Mutational analysis of a minibinder against a Rhodospirillales SAM-dependent methyltransferase

Target sequence: MNIDNFIKPSAWVTRFAPLIKAGGKVLDLASGNGRHSVYMKNLGFDVTAIDRDHSAFCQDHENIELLETDLENQKSWILEGYRFDGIVITNYLFRPLFPHIINSLGKNGVLIYETFCRGNEIFGKPRSPHYLLNSGELFFTFCKDLRVIAYEEGIFGKRNKSAKQRICAVNGALPPIPTSSAEN

Starting minibinder sequence: MRFRFDKHYYTIFLTYPENDGDDRRYFEIEFYDPDDDGLRVYARRYTSDYEDLVRIMRAFFEDGEFVADVD

Predicted starting complex, target first:
């Protein structure tokens, strides 16, 4: 793994991180090597990172709460009672967690989620339908319980193509329009 | 946000744009032409109503129906 890939956060995550309440609590779900946990910590968030295996987690995890557990072999939600101002999920899909993700967002909490969808199997891994979102799945999973702010679905990349869905949604009212110039 | 199209795939791009000095919020739903190198919006629709957004997306994903705005 080259160093740039290891430390570089997703553009989707960096785009929507500013919507999360400043200094708030952020969950990095299926955190992997911790690139988003470190990014969020450096923005001043109180970060919890959860993954089944933190052995690849970067050494710069001071002041990040690391929770090591198998999310796919739980009889109950390990984070019951936690409420987060932001939840970040990248490159991970386990559908039984969807209700728990929704219920773990505090008031005005922000979900930032991107992962692979149908169509990716011709480009590379993952190829199994168990790890691929169906058409529109993130939108319809979250649009009733949350408010969708942004959504995209399609083929991304120029040389290293992938099929993905990306969503940003809030648990509450749509965010206010800034009083100064808004970025598009 | 813009996508690059592949010949055999389509993309949906929607966002909640923020307008300076405008209290009205609206959604921009965009489709990119998969046969035009993904450089041009194939179809576009606007709505300021969240329930209308959900209805539009459901018609598209479930029924294959999308009525684009003229401009």
């Amino acid at each position: 793994m080259n160093i740039d890939n290891f430390i570089k956060p997703s553009a989707w995550v960096t785009r929507f991180a500013p919507l999360i309440k400043a200094g708030g609590k952020v969950l990095d779900l299926a955190s992997g090597n911790g690139r988003h946990s470190v990014y969020m910590k450096n923005l001043g968030f109180d970060v919890t990172a959860i993954d089944r295996d933190h052995s690849a987690f970067c050494q710069d995890h001071e002041n990040i709460e690391l929770l090591e557990t198998d999310l796919e072999n739980q009889k109950s939600w390990i984070l019951e009672g936690y409420r987060f101002d932001g939840i970040v999920i990248t490159n991970y899909l386990f559908r039984p967690l969807f209700p728990h993700i929704i219920n773990s967002l505090g008031k005005n909490g922000v979900l930032i989620y991107e992962t692979f969808c149908r169509g990716n199997e011709i480009f590379g891994k993952p190829r199994s339908p168990h790890y691929l979102l169906n058409s529109g799945e993130l939108f319809f999973t979250f649009c009733k319980d949350l408010r969708v702010i942004a959504y995209e679905e399609g083929i991304f990349g120029k040389r290293n193509k992938s099929a993905k869905q990306r969503i940003c949604a809030v648990n509450g009212a749509l965010p206010p329009i800034p009083t100064s110039s808004a970025e598009n | 946000m813009r996508f690059r199209f592949d010949k055999h795939y389509y993309t949906i791009f929607l966002t909640y744009p923020e307008n300076d000095g405008d209290d009205r919020r609206y959604f921009e739903i965009e489709f990119y032409d998969p046969d035009d190198d993904g450089l041009r919006v194939y179809a576009r629709r606007y709505t300021s109503d969240y329930e209308d957004l959900v209805r539009i997306m459901r018609a598209f994903f479930e029924d294959g129906e999308f009525v684009a705005d003229v401009d």

All structures and outcomes below are computational predictions, and none has been tested by experiment.

1. D20A+F61Y is predicted to be neutral, and the starting design remains the template. On the binder's helix, F61 lies against target S135, G136, F140 and E153. Tyrosine keeps this packing and adds hydrogen bonds to target Y151 and E153. Meanwhile, loop position 20 gives up a marginal contact with target T179, and binder R25 loses its hydrogen bond to the backbone of target L174. Gains and losses may cancel.

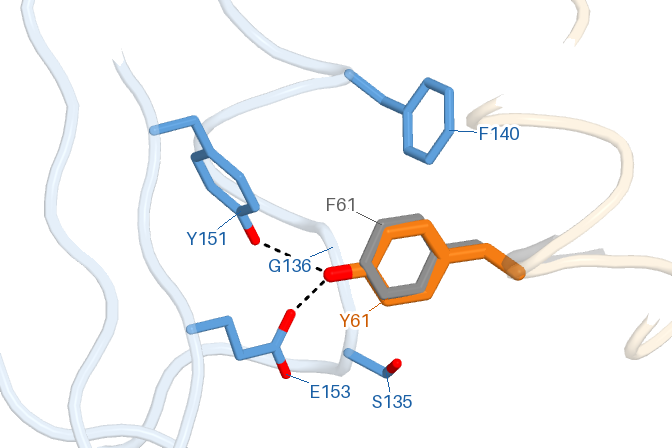
F61Y beside target S135, G136, F140, Y151 and E153, with the old side chain in gray, the new one in orange and target residues in blue. In every panel, a dashed line is a polar contact in that particular model; the discussion ignores those that don't recur across predictions.

2. T15P+Y50R is predicted to impair binding. Helix residue Y50 packs against target R147 and V148 and hydrogen-bonds to the backbone of C143, L146 and V148, whereas arginine bonds only to the backbone of target K144. In the binder's first strand, proline trades a hydrogen bond to target R15 for contact with I149, and the binder shifts. Proline suits strands poorly, so either mutation could be responsible.

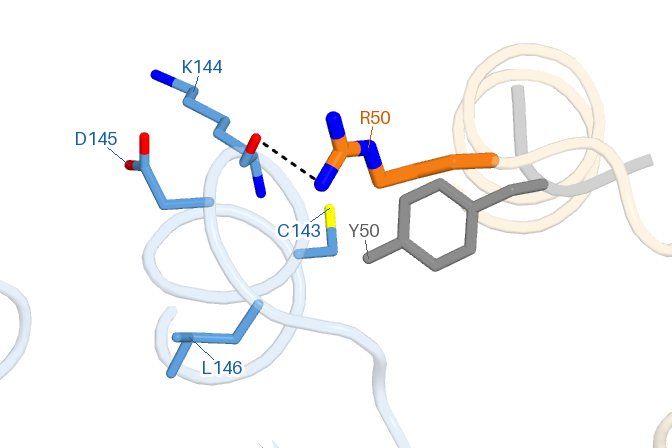
Y50R with target C143, K144, D145 and L146, the old binder superposed on the new pose.

3. F3Y+Y10I is neutral in the calculation. Binder loop position 3 makes no lasting target contact with either side chain. Y10 only grazes target E153 and G154, while I10 pairs its backbone with E153. The binder moves so that its I12 replaces L14 as the backbone partner of target Y151, apparently exchanging one strand pairing for a comparable one.

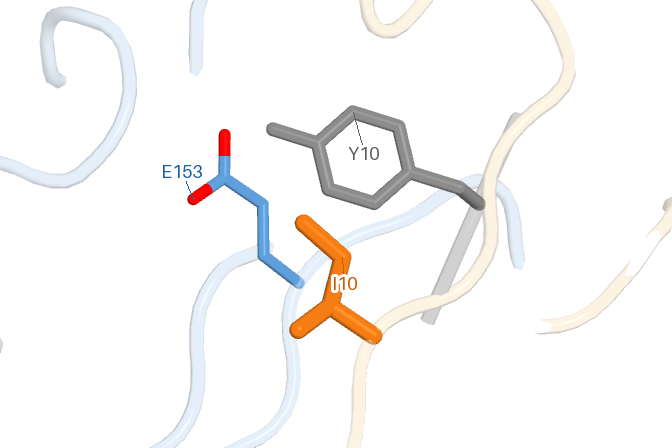
Y10I with target E153, the old binder superposed on the new pose.

4. V54N+F61L is predicted to be deleterious. On the binder's helix, V54 packs against target F139 and C143, which the polar asparagine only brushes. Leucine at 61 retains target F140 but no longer reaches S135, G136 or E153, and binder Y50 loses its hydrogen bond to target C143. Thinner packing along the helix is a plausible cause.

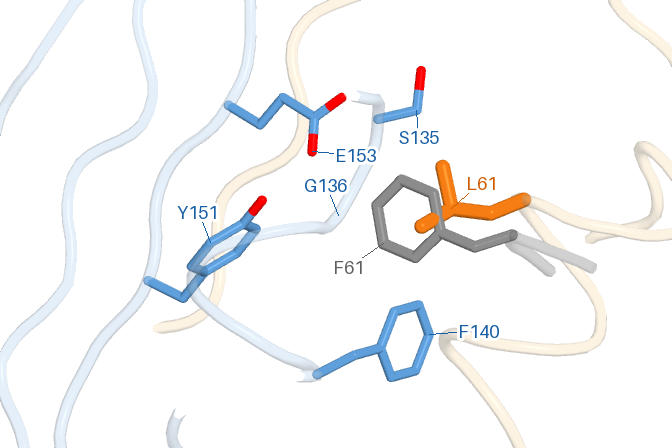
F61L with target S135, G136, F140, Y151 and E153.

5. M1I+D20E leaves predicted binding essentially unchanged. Both positions lie in binder loops, and neither new side chain engages the target steadily. The pose shifts and binder T15 loses its hydrogen bond to target R15, which suggests that this bond is dispensable.

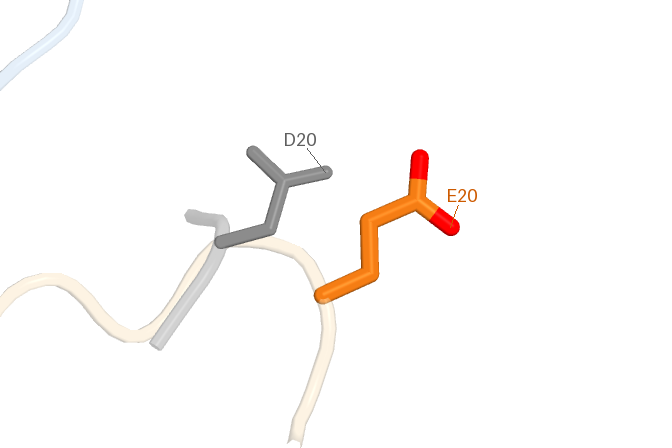
D20E, the old binder superposed on the new pose, with no target residue near enough to be drawn.

6. T11N+F61Y is predicted to improve binding and becomes the template. In the binder's first strand, T11 only skims target E153, G154 and I155, while asparagine packs against G154 and hydrogen-bonds to the I155 backbone. Y61 again hydrogen-bonds to target Y151 and E153, and now also packs against Y151. In the shifted pose, binder D35 gains a salt bridge to target K161, and the bond from binder T15 to target R15 disappears. Because F61Y was neutral alongside D20A, the benefit may depend on N11 or on the pair.

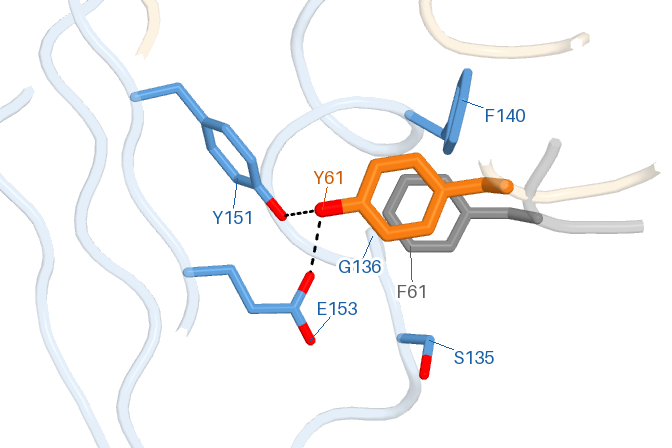
F61Y with target S135, G136, F140, Y151 and E153.

7. R58D+Y61V is disfavored by the calculation. Helix position 58 contacts target F140 despite the charge reversal. Valine at 61 keeps target S135 and F140 but loses G136 and the hydrogen bonds to Y151 and E153, and the salt bridge from binder D35 also breaks. As with leucine, an aliphatic side chain seems unable to span this site, although D58 may contribute to the decline.

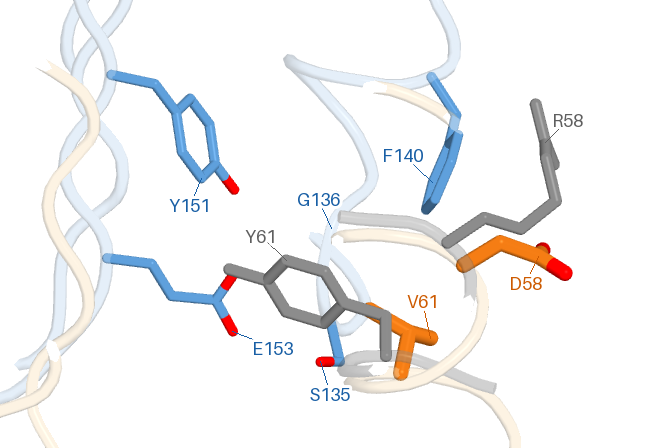
Y61V and R58D with target S135, G136, F140, Y151 and E153.

8. Y16L+S48A+Y50R is predicted to impair binding. In the binder's first strand, L16 keeps the tyrosine's contact with target I177 and adds packing and backbone pairing with I149. Loop position 48 has no steady contact before or after. R50 retains only the L146 bond among the tyrosine's hydrogen bonds to the target backbone, and places its positive charge near target R147. Binder F27 and V54 also lose target L174 and C143, respectively. The disruption around position 50 is the likeliest cause.

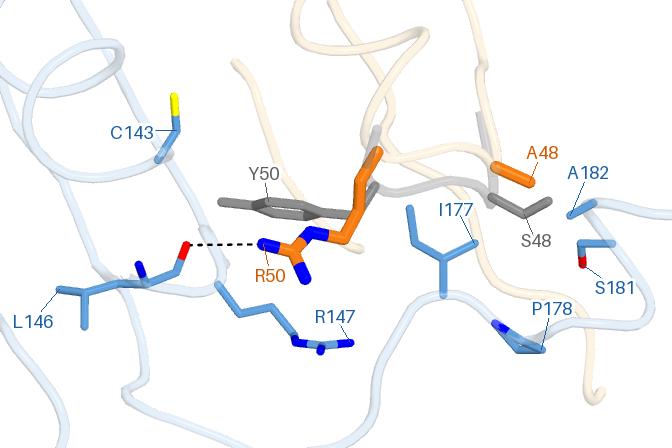
Y50R and S48A with target C143, L146, R147, I177, P178, S181 and A182.

9. For Y16L+Y46K+S48A, the predicted effect is neutral. Binder L16 again pairs with and packs against target I149, this time without touching I177. Position 46, in the third strand, and position 48 stay clear of the target. This variant shares Y16L and S48A with the previous one, which strengthens the case that Y50R caused that decline.

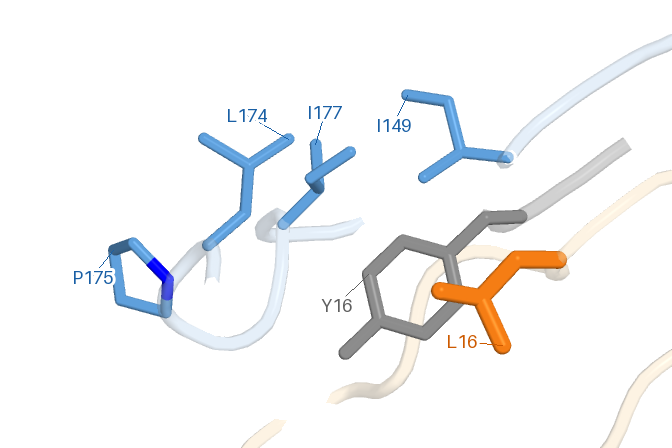
Y16L with target I149, L174, P175 and I177.

10. Y16F+S48T+M57D is predicted to be strongly deleterious. No reliable complex is obtained, so the new contacts cannot be assessed. In the template, helix residue M57 rests against target F139, F140 and Y151, and burying a carboxylate among these rings should be costly. Since binder positions 16 and 48 have tolerated other substitutions, M57D is the main suspect, though it is not tested alone.

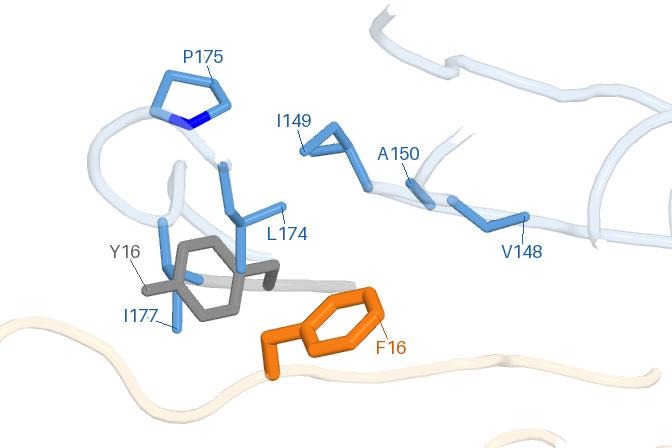
Y16F with target V148, I149, A150, L174, P175 and I177.

11. The calculation disfavors D37A+Y50I. Alanine removes a salt bridge between binder loop residue D37 and target K158. Isoleucine, shorter than tyrosine and without its hydroxyl, makes no lasting target contact at position 50. The binder shifts, and its F27 and V54 again lose target L174 and C143. Hydrophobicity alone appears insufficient at 50, although the lost salt bridge may also matter.

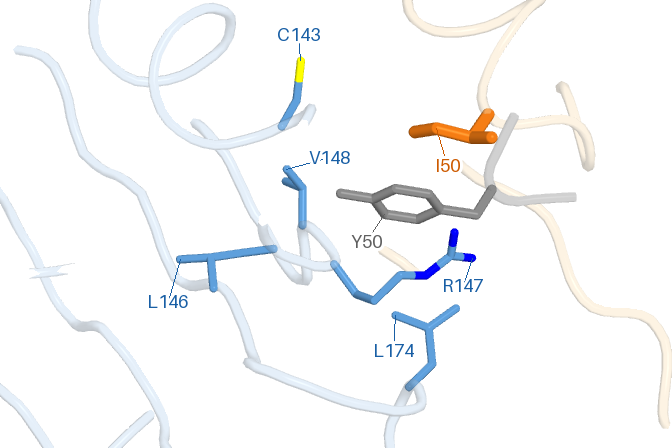
Y50I with target C143, L146, R147, V148 and L174.

12. S48A+Y50A+M57A is predicted to be deleterious. Binder position 48 still has no steady contact. A50 loses the tyrosine's hydrogen bonds and only grazes target R147, while A57 keeps target F139 and F140 but loses Y151. The pose shifts, binder L53 leaves target F139, and the D35 salt bridge breaks. New contacts from binder Y9 to target I155 and from binder R25 to target V148 apparently cannot offset the truncated helix side chains.

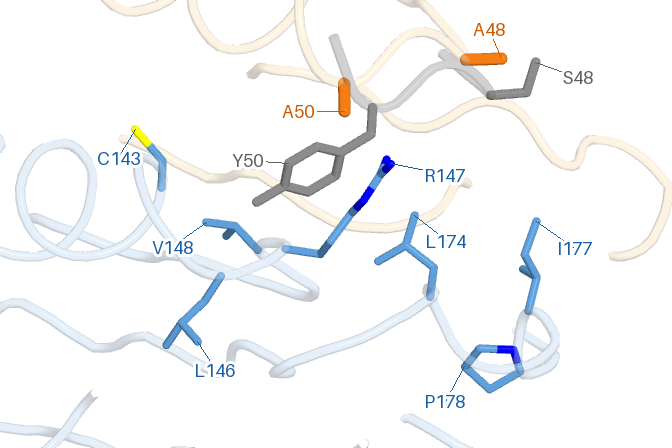
Y50A and S48A with target C143, L146, R147, V148, L174, I177 and P178.

13. F13H+P34Q+V54N has no clear effect on predicted binding. In the binder's first strand, histidine keeps the phenylalanine's packing against target E152 and adds a hydrogen bond to it, but loses F156. Loop residue Q34 touches target I155 less than proline does, N54 again only brushes target F139 and C143, and the D35 salt bridge is lost. The tolerance of V54N here points toward F61L in variant 4, unless H13 is masking a cost.

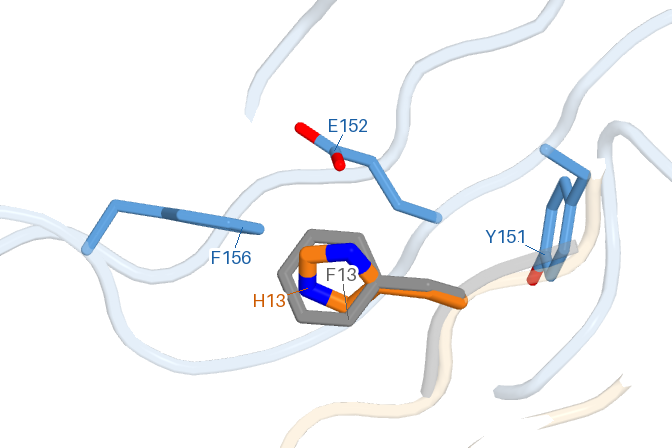
F13H with target Y151, E152 and F156.

14. L14V+P17D+D20P is favored by the calculation and becomes the template. Binder V14 keeps the leucine's packing and backbone pairing with target Y151 but no longer reaches F139. Positions 17 and 20 have no steady target contact before or after, so the contacts do not explain the gain. Valine's preference for strands, removal of a strand proline and a stiffer loop at P20 could each help the binder hold its shape.

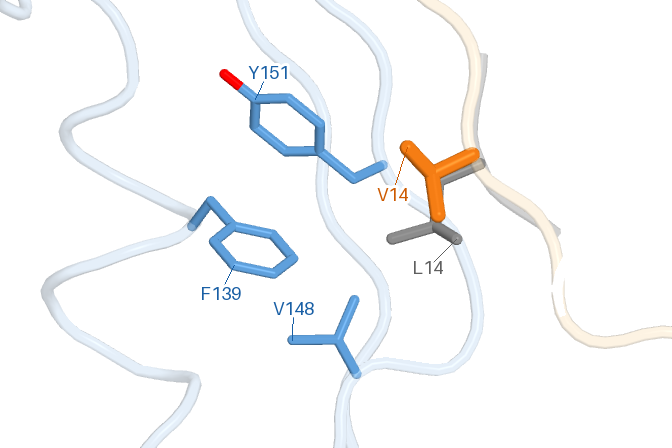
L14V with target F139, V148 and Y151.

15. I12V+D35F+Y50R is predicted to impair binding. Binder strand residue V12 preserves the isoleucine's packing and backbone pairing with target E153. In the loop, F35 replaces the salt bridge to target K161 with packing against I155. R50 makes none of the tyrosine's hydrogen bonds and again sits by the like-charged target R147. Since neutral variant 13 also lacked the salt bridge, Y50R is the more probable cause.

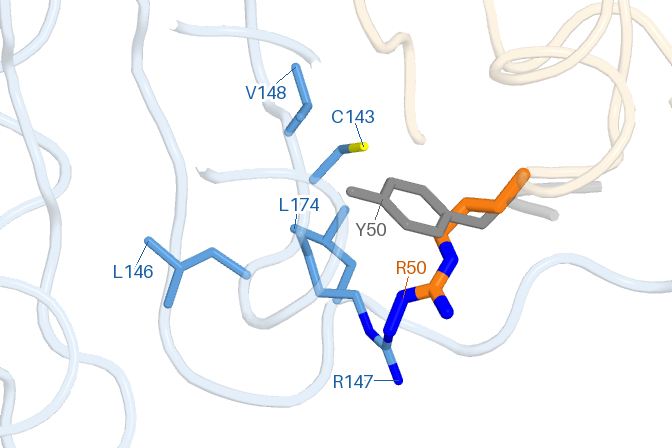
Y50R with target C143, L146, R147, V148 and L174.

16. R58K+E65T is predicted to be neutral. On the binder's helix, lysine packs against target F140 as arginine does, consistent with their similarly long, flexible side chains. Loop position 65 makes no steady target contact in either form, and the template is retained.

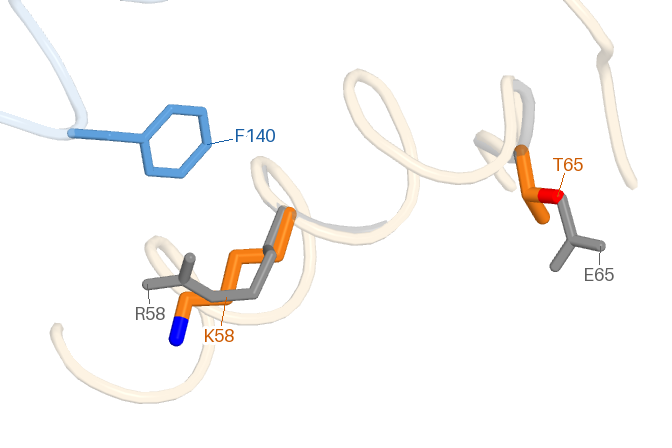
R58K and E65T with target F140.

The best design overall is variant 14, which carries T11N+L14V+P17D+D20P+F61Y. Its interface is modelled with confidence, and it is predicted to bind far better than the starting design.

Final sequence: MRFRFDKHYYNIFVTYDENPGDDRRYFEIEFYDPDDDGLRVYARRYTSDYEDLVRIMRAFYEDGEFVADVD

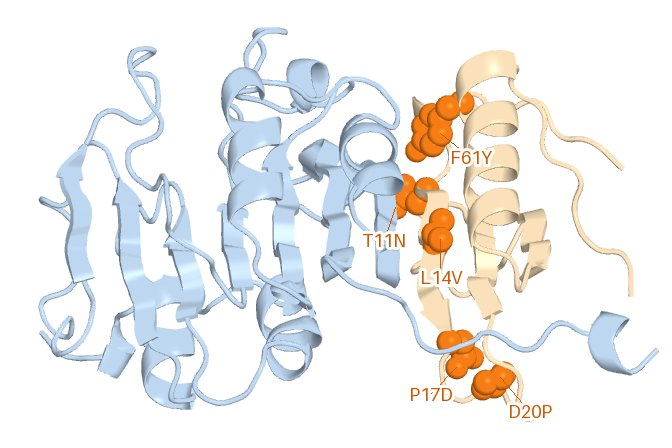
The final complex, with the target in pale blue, the binder in pale orange and side chains that differ from the start as orange spheres.

For this target, the predictions favor a binder strand whose positions 12, 14 and 16 pair through their backbone with target E153, Y151 and I149. Valine suits binder position 14, and 16 accepts tyrosine or leucine. Asparagine at 11 extends the interface to the backbone of target I155, while binder F27 covers target L174 and I177.

On the binder's helix, the predictions favor tyrosine at 50, to hydrogen-bond to the backbone of target C143, L146 and V148, and at 61, to pack against target F140 and bond to Y151 and E153. Between them, the nonpolar binder residues L53, V54 and M57 cover target F139, with some latitude at 54, and position 58 takes arginine or lysine.

The changes to avoid are any tested replacement of binder Y50, including a positive charge beside target R147, leucine or valine at 61, and aspartate or alanine at 57. Each appeared only in disfavored variants, though always with other mutations. Binder positions with no target contact are generally tolerant, but may still affect predicted binding through the fold.